Client: The site features an arginine in a loop near the target's N-terminus. The target is a bacterial DUF4258 domain-containing protein: MHSHRFDRPIRITAHARNRMIERGIDEILLQDLIETGEVRHKDDRRLWIAKCYPQRNDNLVCAAAALESALVIKTLMHHFSWEKKP

My starting nanobody, numbered sequentially along the chain, is: QVQLQESGGGLVQPGGSLRLSCAASGSTSGIIMMGWYRQVPGKERELVATIYRNGKTRFADSARGRFTISRGNAKNTVYLQMNNLKPEDTAVYYCWSDTYRGRYTQTWGQGTQVTVSS

Computed backbone of the complex, before any changes:
């Protein structure tokens, strides 16, 4: 997987993969989330990427990620709200 | 730091075409992608099309095959060519950019109305 937005490979941790399985998030949805979602930073290297998927009942979908030599996807959240971040 | 100015919206009949323009000004060297979202009142904004610095493009399913996105020669202007317009395409269209200057930040234009009605 590669991100054109972040110009680097995407690396998914084992924890994030488990969350993807639990929450019905496949790599196609994750790729779309990374390339088009709203980004907000926790600090210079850590960020959240969130988006609404109208066909889902558990919005927003959010990835927590770190900027390294890859974009490292640390976890996936659902029922996410920008007002009450995890 | 980045300002976005849309133009080209208006009223058009079903099956018609419009070309939207978005000009970026200010600190434009950090722009990594530009694109278009649209919003119908009472709904969340949805992606229409994106163009990346490297020229790759991405489209929503609803726009694929009918819309194209391109850059002007100076690369600070982005165009959305909308063909075979349908009433469902009626929305406010927002230009959008993503900028990296130590952090990724997003900038939105003011929006331009597109109305598709007979």
């Amino acid at each position: 997987m590669h991100s054109h937005r972040f110009d680097r490979p995407i690396r998914i941790t084992a924890h994030a993969r488990n969350r993807m399985i639990e929450r019905g998030i496949d790599e196609i949805l994750l790729q779309d989330l990374i390339e088009t979602g709203e980004v907000r930073h926790k600090d210079d290297r850590r960020l959240w990427i969130a988006k609404c998927y109208p066909q889902r009942n558990d919005n927003l979908v959010c990835a927590a990620a770190a900027l390294e030599s890859a974009l490292v996807i640390k976890t996936l959240m659902h029922h996410f709200s920008w007002e009450k971040k995890p | 730091q980045v300002q976005l100015q849309e133009s080209g919206g208006g009223l058009v009949q079903p099956g018609g075409s419009l070309r939207l323009s978005c000009a970026a000004s200010g600190s434009t060297s950090g722009i990594i992608m530009m694109g278009w979202y649209r919003q119908v009142p009472g709904k969340e904004r949805e992606l229409v099309a994106t163009i990346y610095r490297n020229g790759k493009t991405r489209f929503a399913d609803s726009a694929r095959g009918r819309f194209t996105i391109s850059r002007g020669n100076a690369k600070n202007t982005v165009y959305l060519q909308m063909n075979n317009l349908k009433p469902e395409d009626t929305a406010v269209y927002y230009c959008w950019s993503d900028t990296y200057r130590g952090r990724y930040t997003q900038t939105w234009g003011q929006g331009t109305q597109v109305t598709v009605s007979s």

How does it meet that arginine?

Consultant: The target's Arg5 forms a salt bridge with binder Asp98 and rests against binder Ile32, Met33 and Tyr52. Elsewhere, CDR2 reaches target His4, Asp32 and Glu35, while CDR3 lies against the strand bearing Val39 and His41. All structures and binding changes here come from a computer model's assessment of each variant, not from measurement.

Client: Is Y104R, in CDR3, harmful or helpful to the complex?

Consultant: Very harmful, the model predicts. Binder Tyr104 packs against target Phe6, Val39, His41 and Leu67, and its backbone hydrogen-bonds to His41. Arginine yields no reliable pose, probably because this largely hydrophobic patch suits a ring better than a charge.

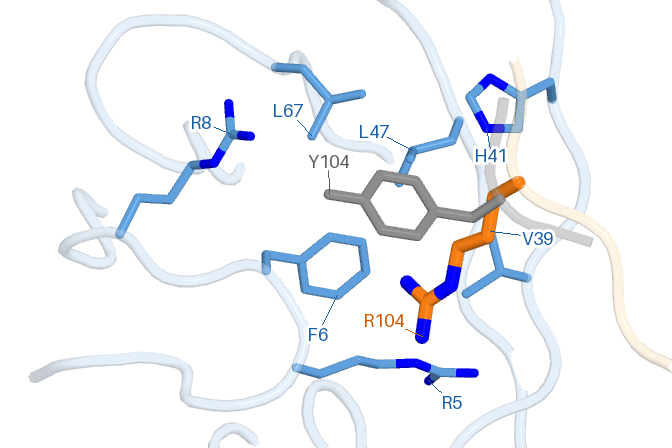
Y104R overlaid on the earlier pose near target Phe6, Val39, His41 and Leu67, with the old side chain gray, the new one orange and target residues blue. Here and below, any dashes link polar atoms that lie close in one sampled model; the text follows the consensus of the predictions, so the two can differ.

Client: Is Y104L deleterious to binding?

Consultant: Yes, severely so in the prediction, and the binder again cannot be placed with confidence. Hydrophobicity alone seems insufficient: leucine lacks tyrosine's reach and flat face.

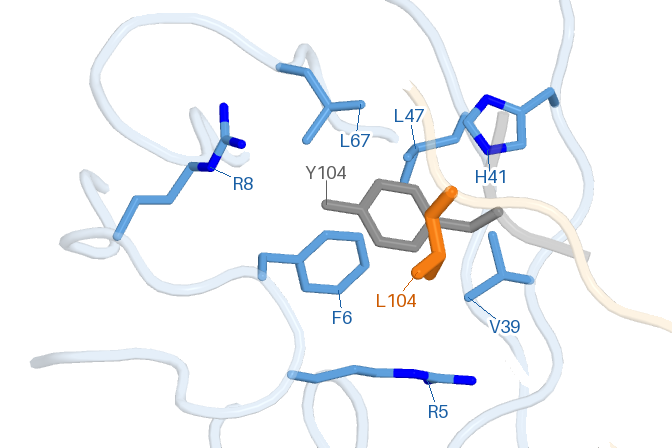
Y104L near target Phe6, Val39, His41 and Leu67.

Client: What's the effect of R58K, in CDR2?

Consultant: Negative, strongly, as modelled. Binder Arg58 forms a salt bridge with target Asp32 and leans on Glu35. Lysine keeps the charge but gives no dependable pose, so charge alone is apparently not enough.

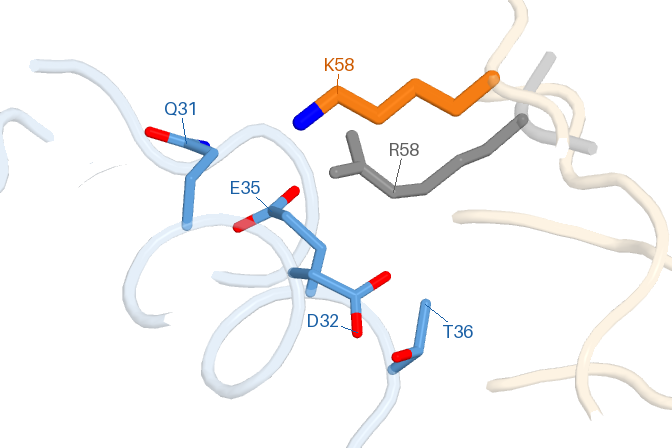
R58K beside target Asp32 and Glu35.

Client: Can you tell me how binding shifts, if at all, with Y52F?

Consultant: Predicted binding shifts sharply upward. In CDR2, Tyr52 packs against target His4 and Arg5 and hydrogen-bonds to Glu35, including its backbone. Phenylalanine gives up those bonds but packs against all three. Perhaps the hydroxyl's bonds do not repay the cost of shedding its water. This candidate becomes the current lead.

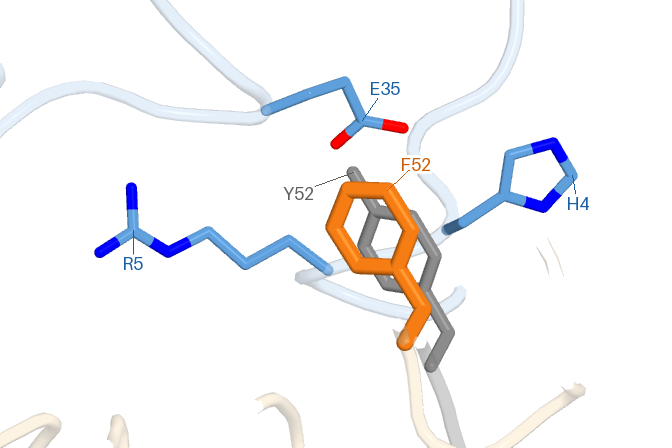
Y52F among target His4, Arg5 and Glu35.

Client: True or false: compared with the current lead, D98E changes binding very little.

Consultant: False; computed binding deteriorates. This CDR3 residue keeps its salt bridge to target Arg5, but binder Tyr37 and Gln106 lose hydrogen bonds to the backbone of target Thr36 and Val39, respectively, and Tyr104 leaves Val39. The longer side chain may nudge the surrounding fit.

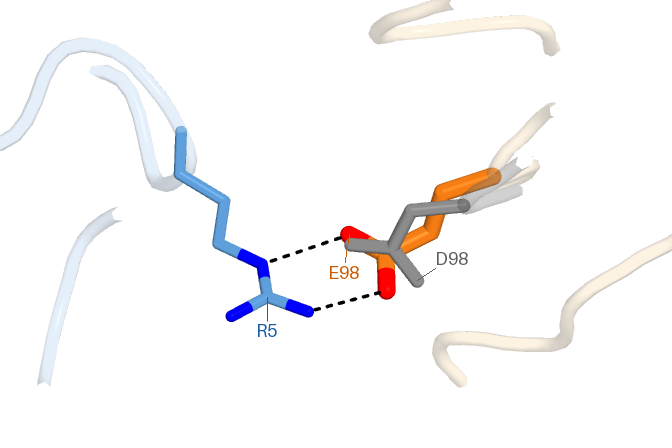
D98E facing target Arg5.

Client: Does R58T harm or help the complex?

Consultant: It is predicted to harm it greatly. Threonine holds no lasting contact, seemingly too short to replace arginine against target Asp32 and Glu35. Binder Phe52 also loses Glu35, and the hydrogen bond to target His4 passes from binder Asn54 to Lys56.

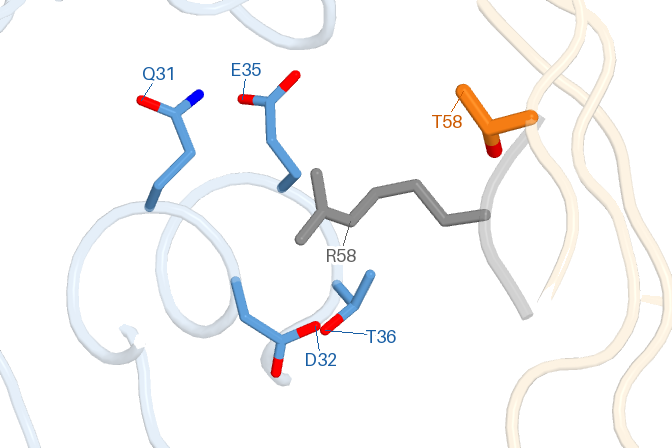
R58T near target Asp32 and Glu35.

Client: Is D98S deleterious?

Consultant: Yes, the expected loss is large, with no credible pose. Serine is polar but uncharged, so it cannot replace aspartate's salt bridge with target Arg5, which is the likely cause.

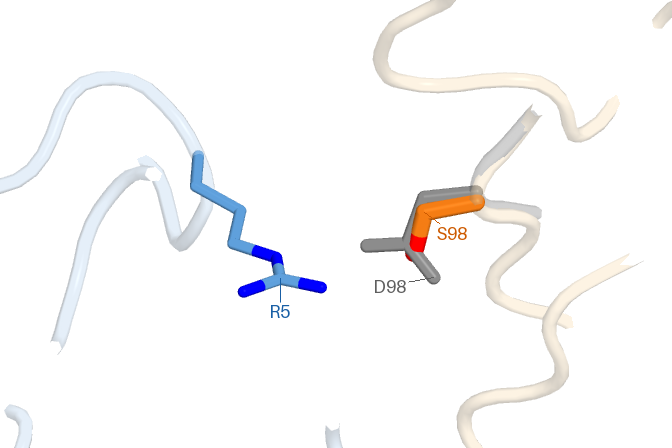
D98S overlaid on the earlier pose beside target Arg5.

Client: What does N54D do in CDR2?

Consultant: Neutral, by prediction. Aspartate is nearly the same shape as asparagine and keeps its hydrogen bond to target His4, adding some packing there. The current lead stays.

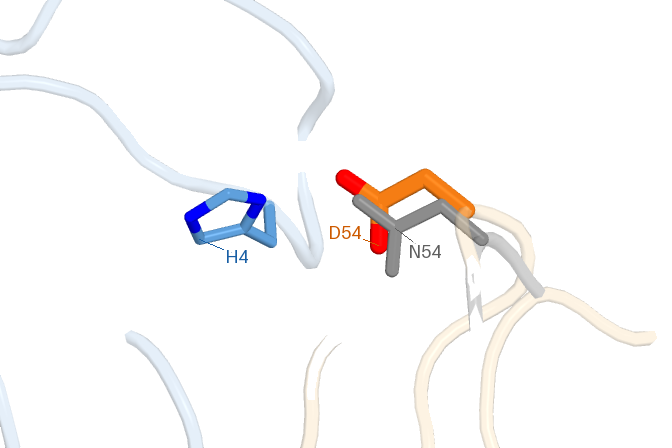
N54D beside target His4.

Client: How does binding shift, if at all, with G102R in CDR3?

Consultant: It hardly shifts in the model. Glycine only grazes target Asp44, whereas arginine packs against it and forms a salt bridge. That may add little because binder Arg103 already pairs with Asp44. The mutation is not kept.

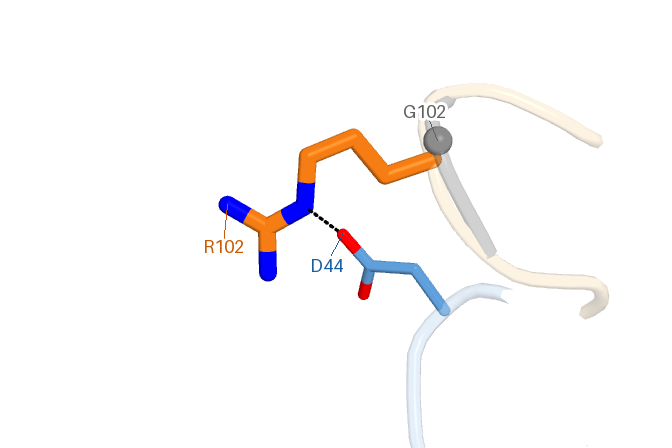
G102R next to target Asp44.

Client: True or false: D98I leaves binding much as it is in the current lead.

Consultant: False; predicted binding falls steeply, and no trustworthy pose emerges. Like serine, isoleucine removes the charge facing target Arg5, and hydrophobic bulk appears to be no substitute.

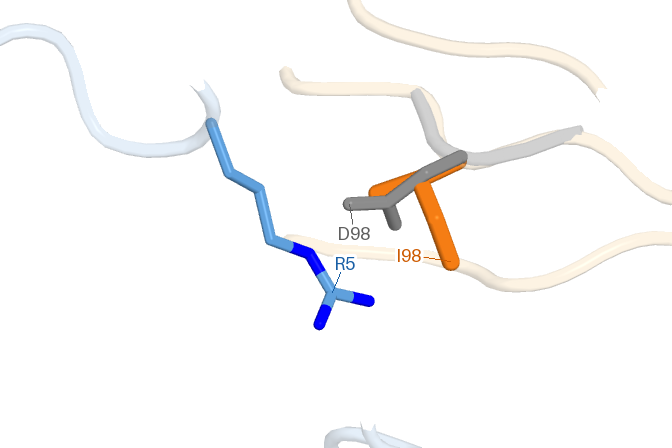
D98I overlaid on the earlier pose beside target Arg5.

Client: Is the combination I32T/N54D/D98E harmful or helpful?

Consultant: Helpful, according to the prediction. In CDR1, Thr32 only brushes target Arg5, where isoleucine packs against it. Binder Asp54 bonds to and packs against target His4, and Glu98 keeps the Arg5 salt bridge. Binder Tyr37 loses its bond to target Thr36, while Arg58 and Tyr104 lose packing on target Asp32 and Val39, respectively.

These contacts don't explain the gain. Alone, N54D is neutral and D98E unfavorable in the model, and I32T has no separate candidate, so the credit belongs to the set. All three enter the current lead.

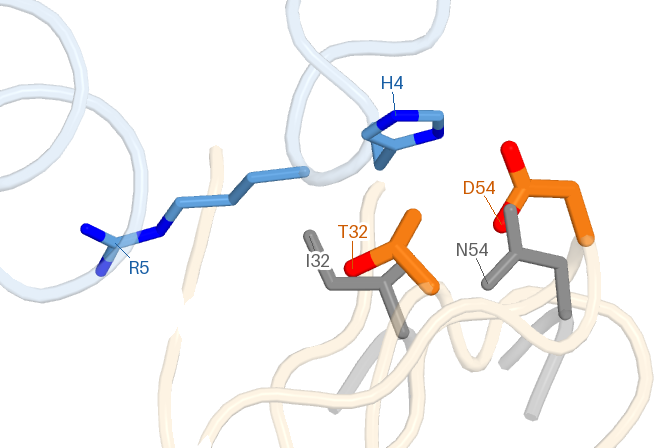
The N54D and I32T mutations near target His4 and Arg5.

Client: Is R58I deleterious to binding?

Consultant: No, it is predicted to be about neutral. Isoleucine gives up the salt bridge to target Asp32 and the packing on Glu35, which binder Phe52 also loses, but it settles against target Thr36. That nonpolar contact may compensate, although the altered lead complicates comparison with lysine and threonine. Arg58 stays.

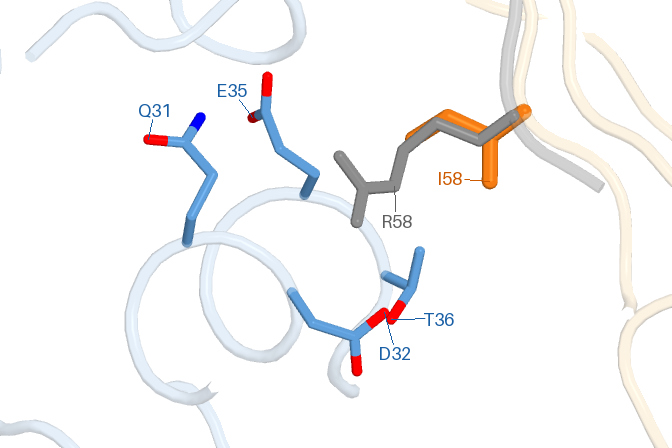
R58I near target Asp32, Glu35 and Thr36.

Client: A verdict on the effect of T32V/G102H/Y104F?

Consultant: Negative, and the computed drop is large. Binder Val32 skims target Arg5 as threonine does, and His102 makes only glancing contact with target His41 and Asp44. Phe104 keeps target Phe6, Leu67 and the backbone bond to His41, but loses the packing on His41 and a hydrogen bond that Tyr104 makes to target Arg8 in this lead. The missing hydroxyl is a plausible cause, but three simultaneous mutations leave that unsettled.

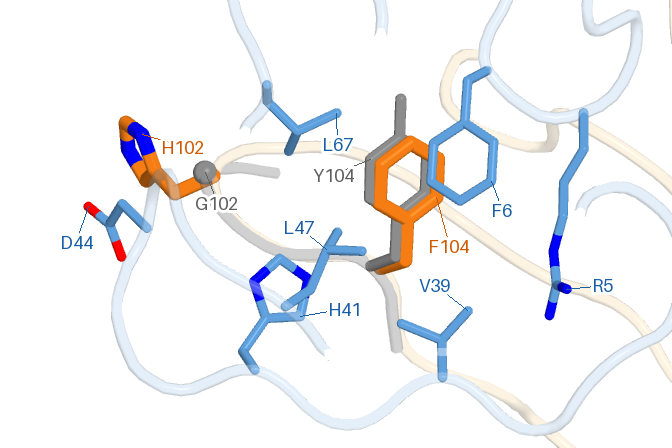
Y104F and G102H near target Phe6, His41, Asp44 and Leu67.

Client: Could you tell me whether binding shifts with F52R?

Consultant: It shifts upward in the model. Phenylalanine packs against target His4, Arg5 and Glu35. Arginine keeps His4, hydrogen-bonds to its backbone and reaches target Asp7 for packing and a salt bridge. Binder Asp54 and Lys56 let go of His4 as Arg58 moves against it, and framework Glu44 gains target Cys52. Arginine's new polar contacts seem to outweigh the losses, even with binder Asp54 now near the like charge of Asp7. This becomes the current lead.

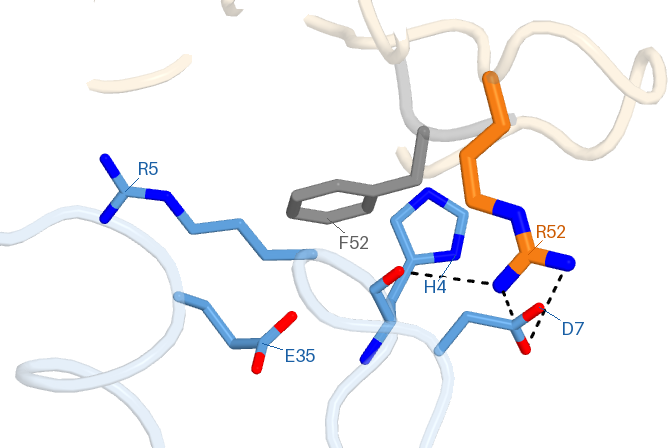
F52R among target His4, Arg5, Asp7 and Glu35.

Client: True or false: against that lead, Q106L changes binding very little.

Consultant: False; modelled binding deteriorates badly, with no convincing pose. Gln106, in CDR3, has only faint contact with target Arg5 and Val39 here, which doesn't account for so large a loss. Its bond to the Val39 backbone in the starting design hints that a polar group suits the spot.

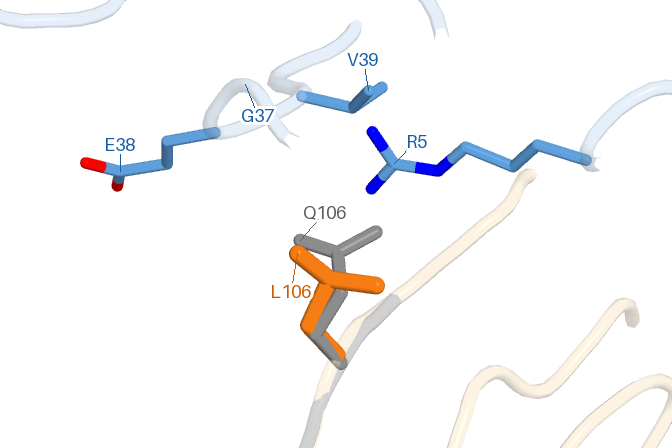
Q106L overlaid on the earlier pose near target Arg5 and Val39.

Client: Is R58S harmful or helpful?

Consultant: Very harmful, in the prediction. Arg58 now packs against target His4 and Glu35, while serine finds no stable partner. The pose shifts, binder Asp54 moves away from target Asp7, and Glu98 and Tyr104 lose packing on target Arg5 and Leu67, respectively. As with threonine, a small polar residue seems unable to support this side of the interface.

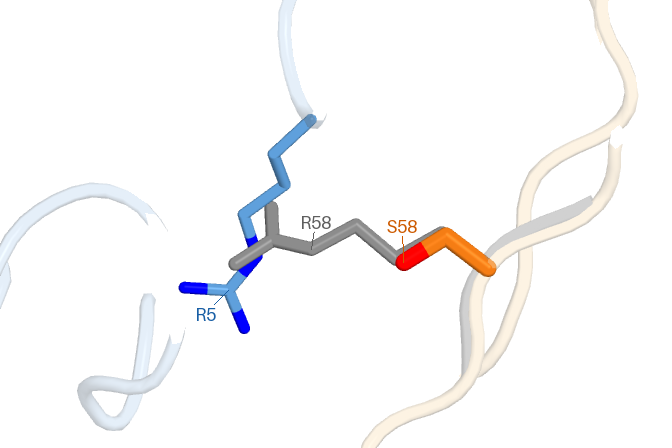
R58S with the old binder overlaid on the new pose, showing target Arg5.

Client: Is R52S deleterious?

Consultant: Yes, predicted binding weakens. Serine still touches target His4 but loses the bond to its backbone and the salt bridge with Asp7. Binder Asp54 and Lys56 return to His4, Arg58 leaves it, and Glu44 loses target Cys52. The restored contacts apparently cannot make up for arginine's reach and charge.

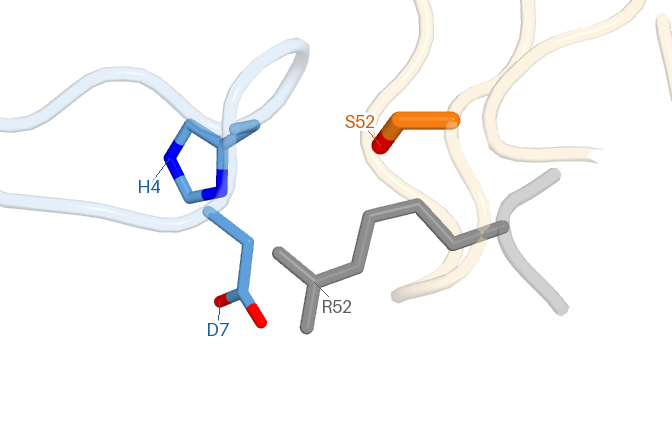
R52S near target His4 and Asp7.

Client: Which design comes out best overall?

Consultant: The one carrying I32T/Y52R/N54D/D98E, with a confidently modelled interface and far better predicted binding than the start: QVQLQESGGGLVQPGGSLRLSCAASGSTSGITMMGWYRQVPGKERELVATIRRDGKTRFADSARGRFTISRGNAKNTVYLQMNNLKPEDTAVYYCWSETYRGRYTQTWGQGTQVTVSS

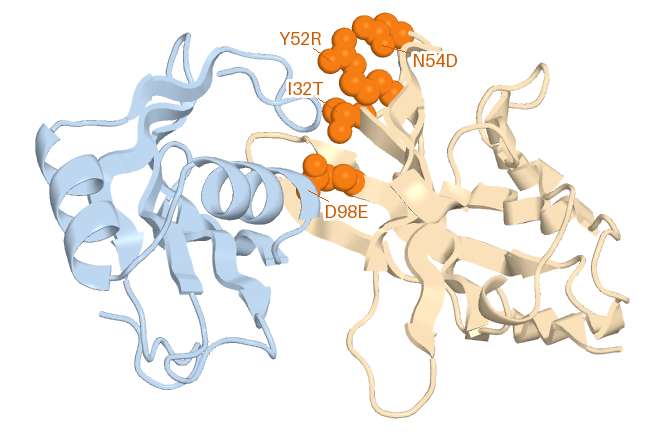
The final complex, with the target pale blue, the binder pale orange and side chains that differ from the start as orange spheres.

Client: So what does this target want from a binder?

Consultant: The predictions favor an acid at binder position 98 facing target Arg5, either aspartate or, alongside Thr32 and Asp54, glutamate. They favor tyrosine at 104 against target Phe6, His41 and Leu67. At 52, arginine reaching target His4 and Asp7 does best, and phenylalanine beats tyrosine. Position 58 prefers arginine, with isoleucine tolerated in one lead. Binder Arg103 on target Asp44, Met33 on Arg5, and framework Leu47 on Thr36 and Glu44 on Cys52 complete the interface, though no candidate varies them.

The predictions argue against serine or isoleucine at 98, arginine or leucine at 104, lysine or small polar residues at 58, serine at 52 and leucine at 106. A second arginine facing target Asp44 brings no computed benefit.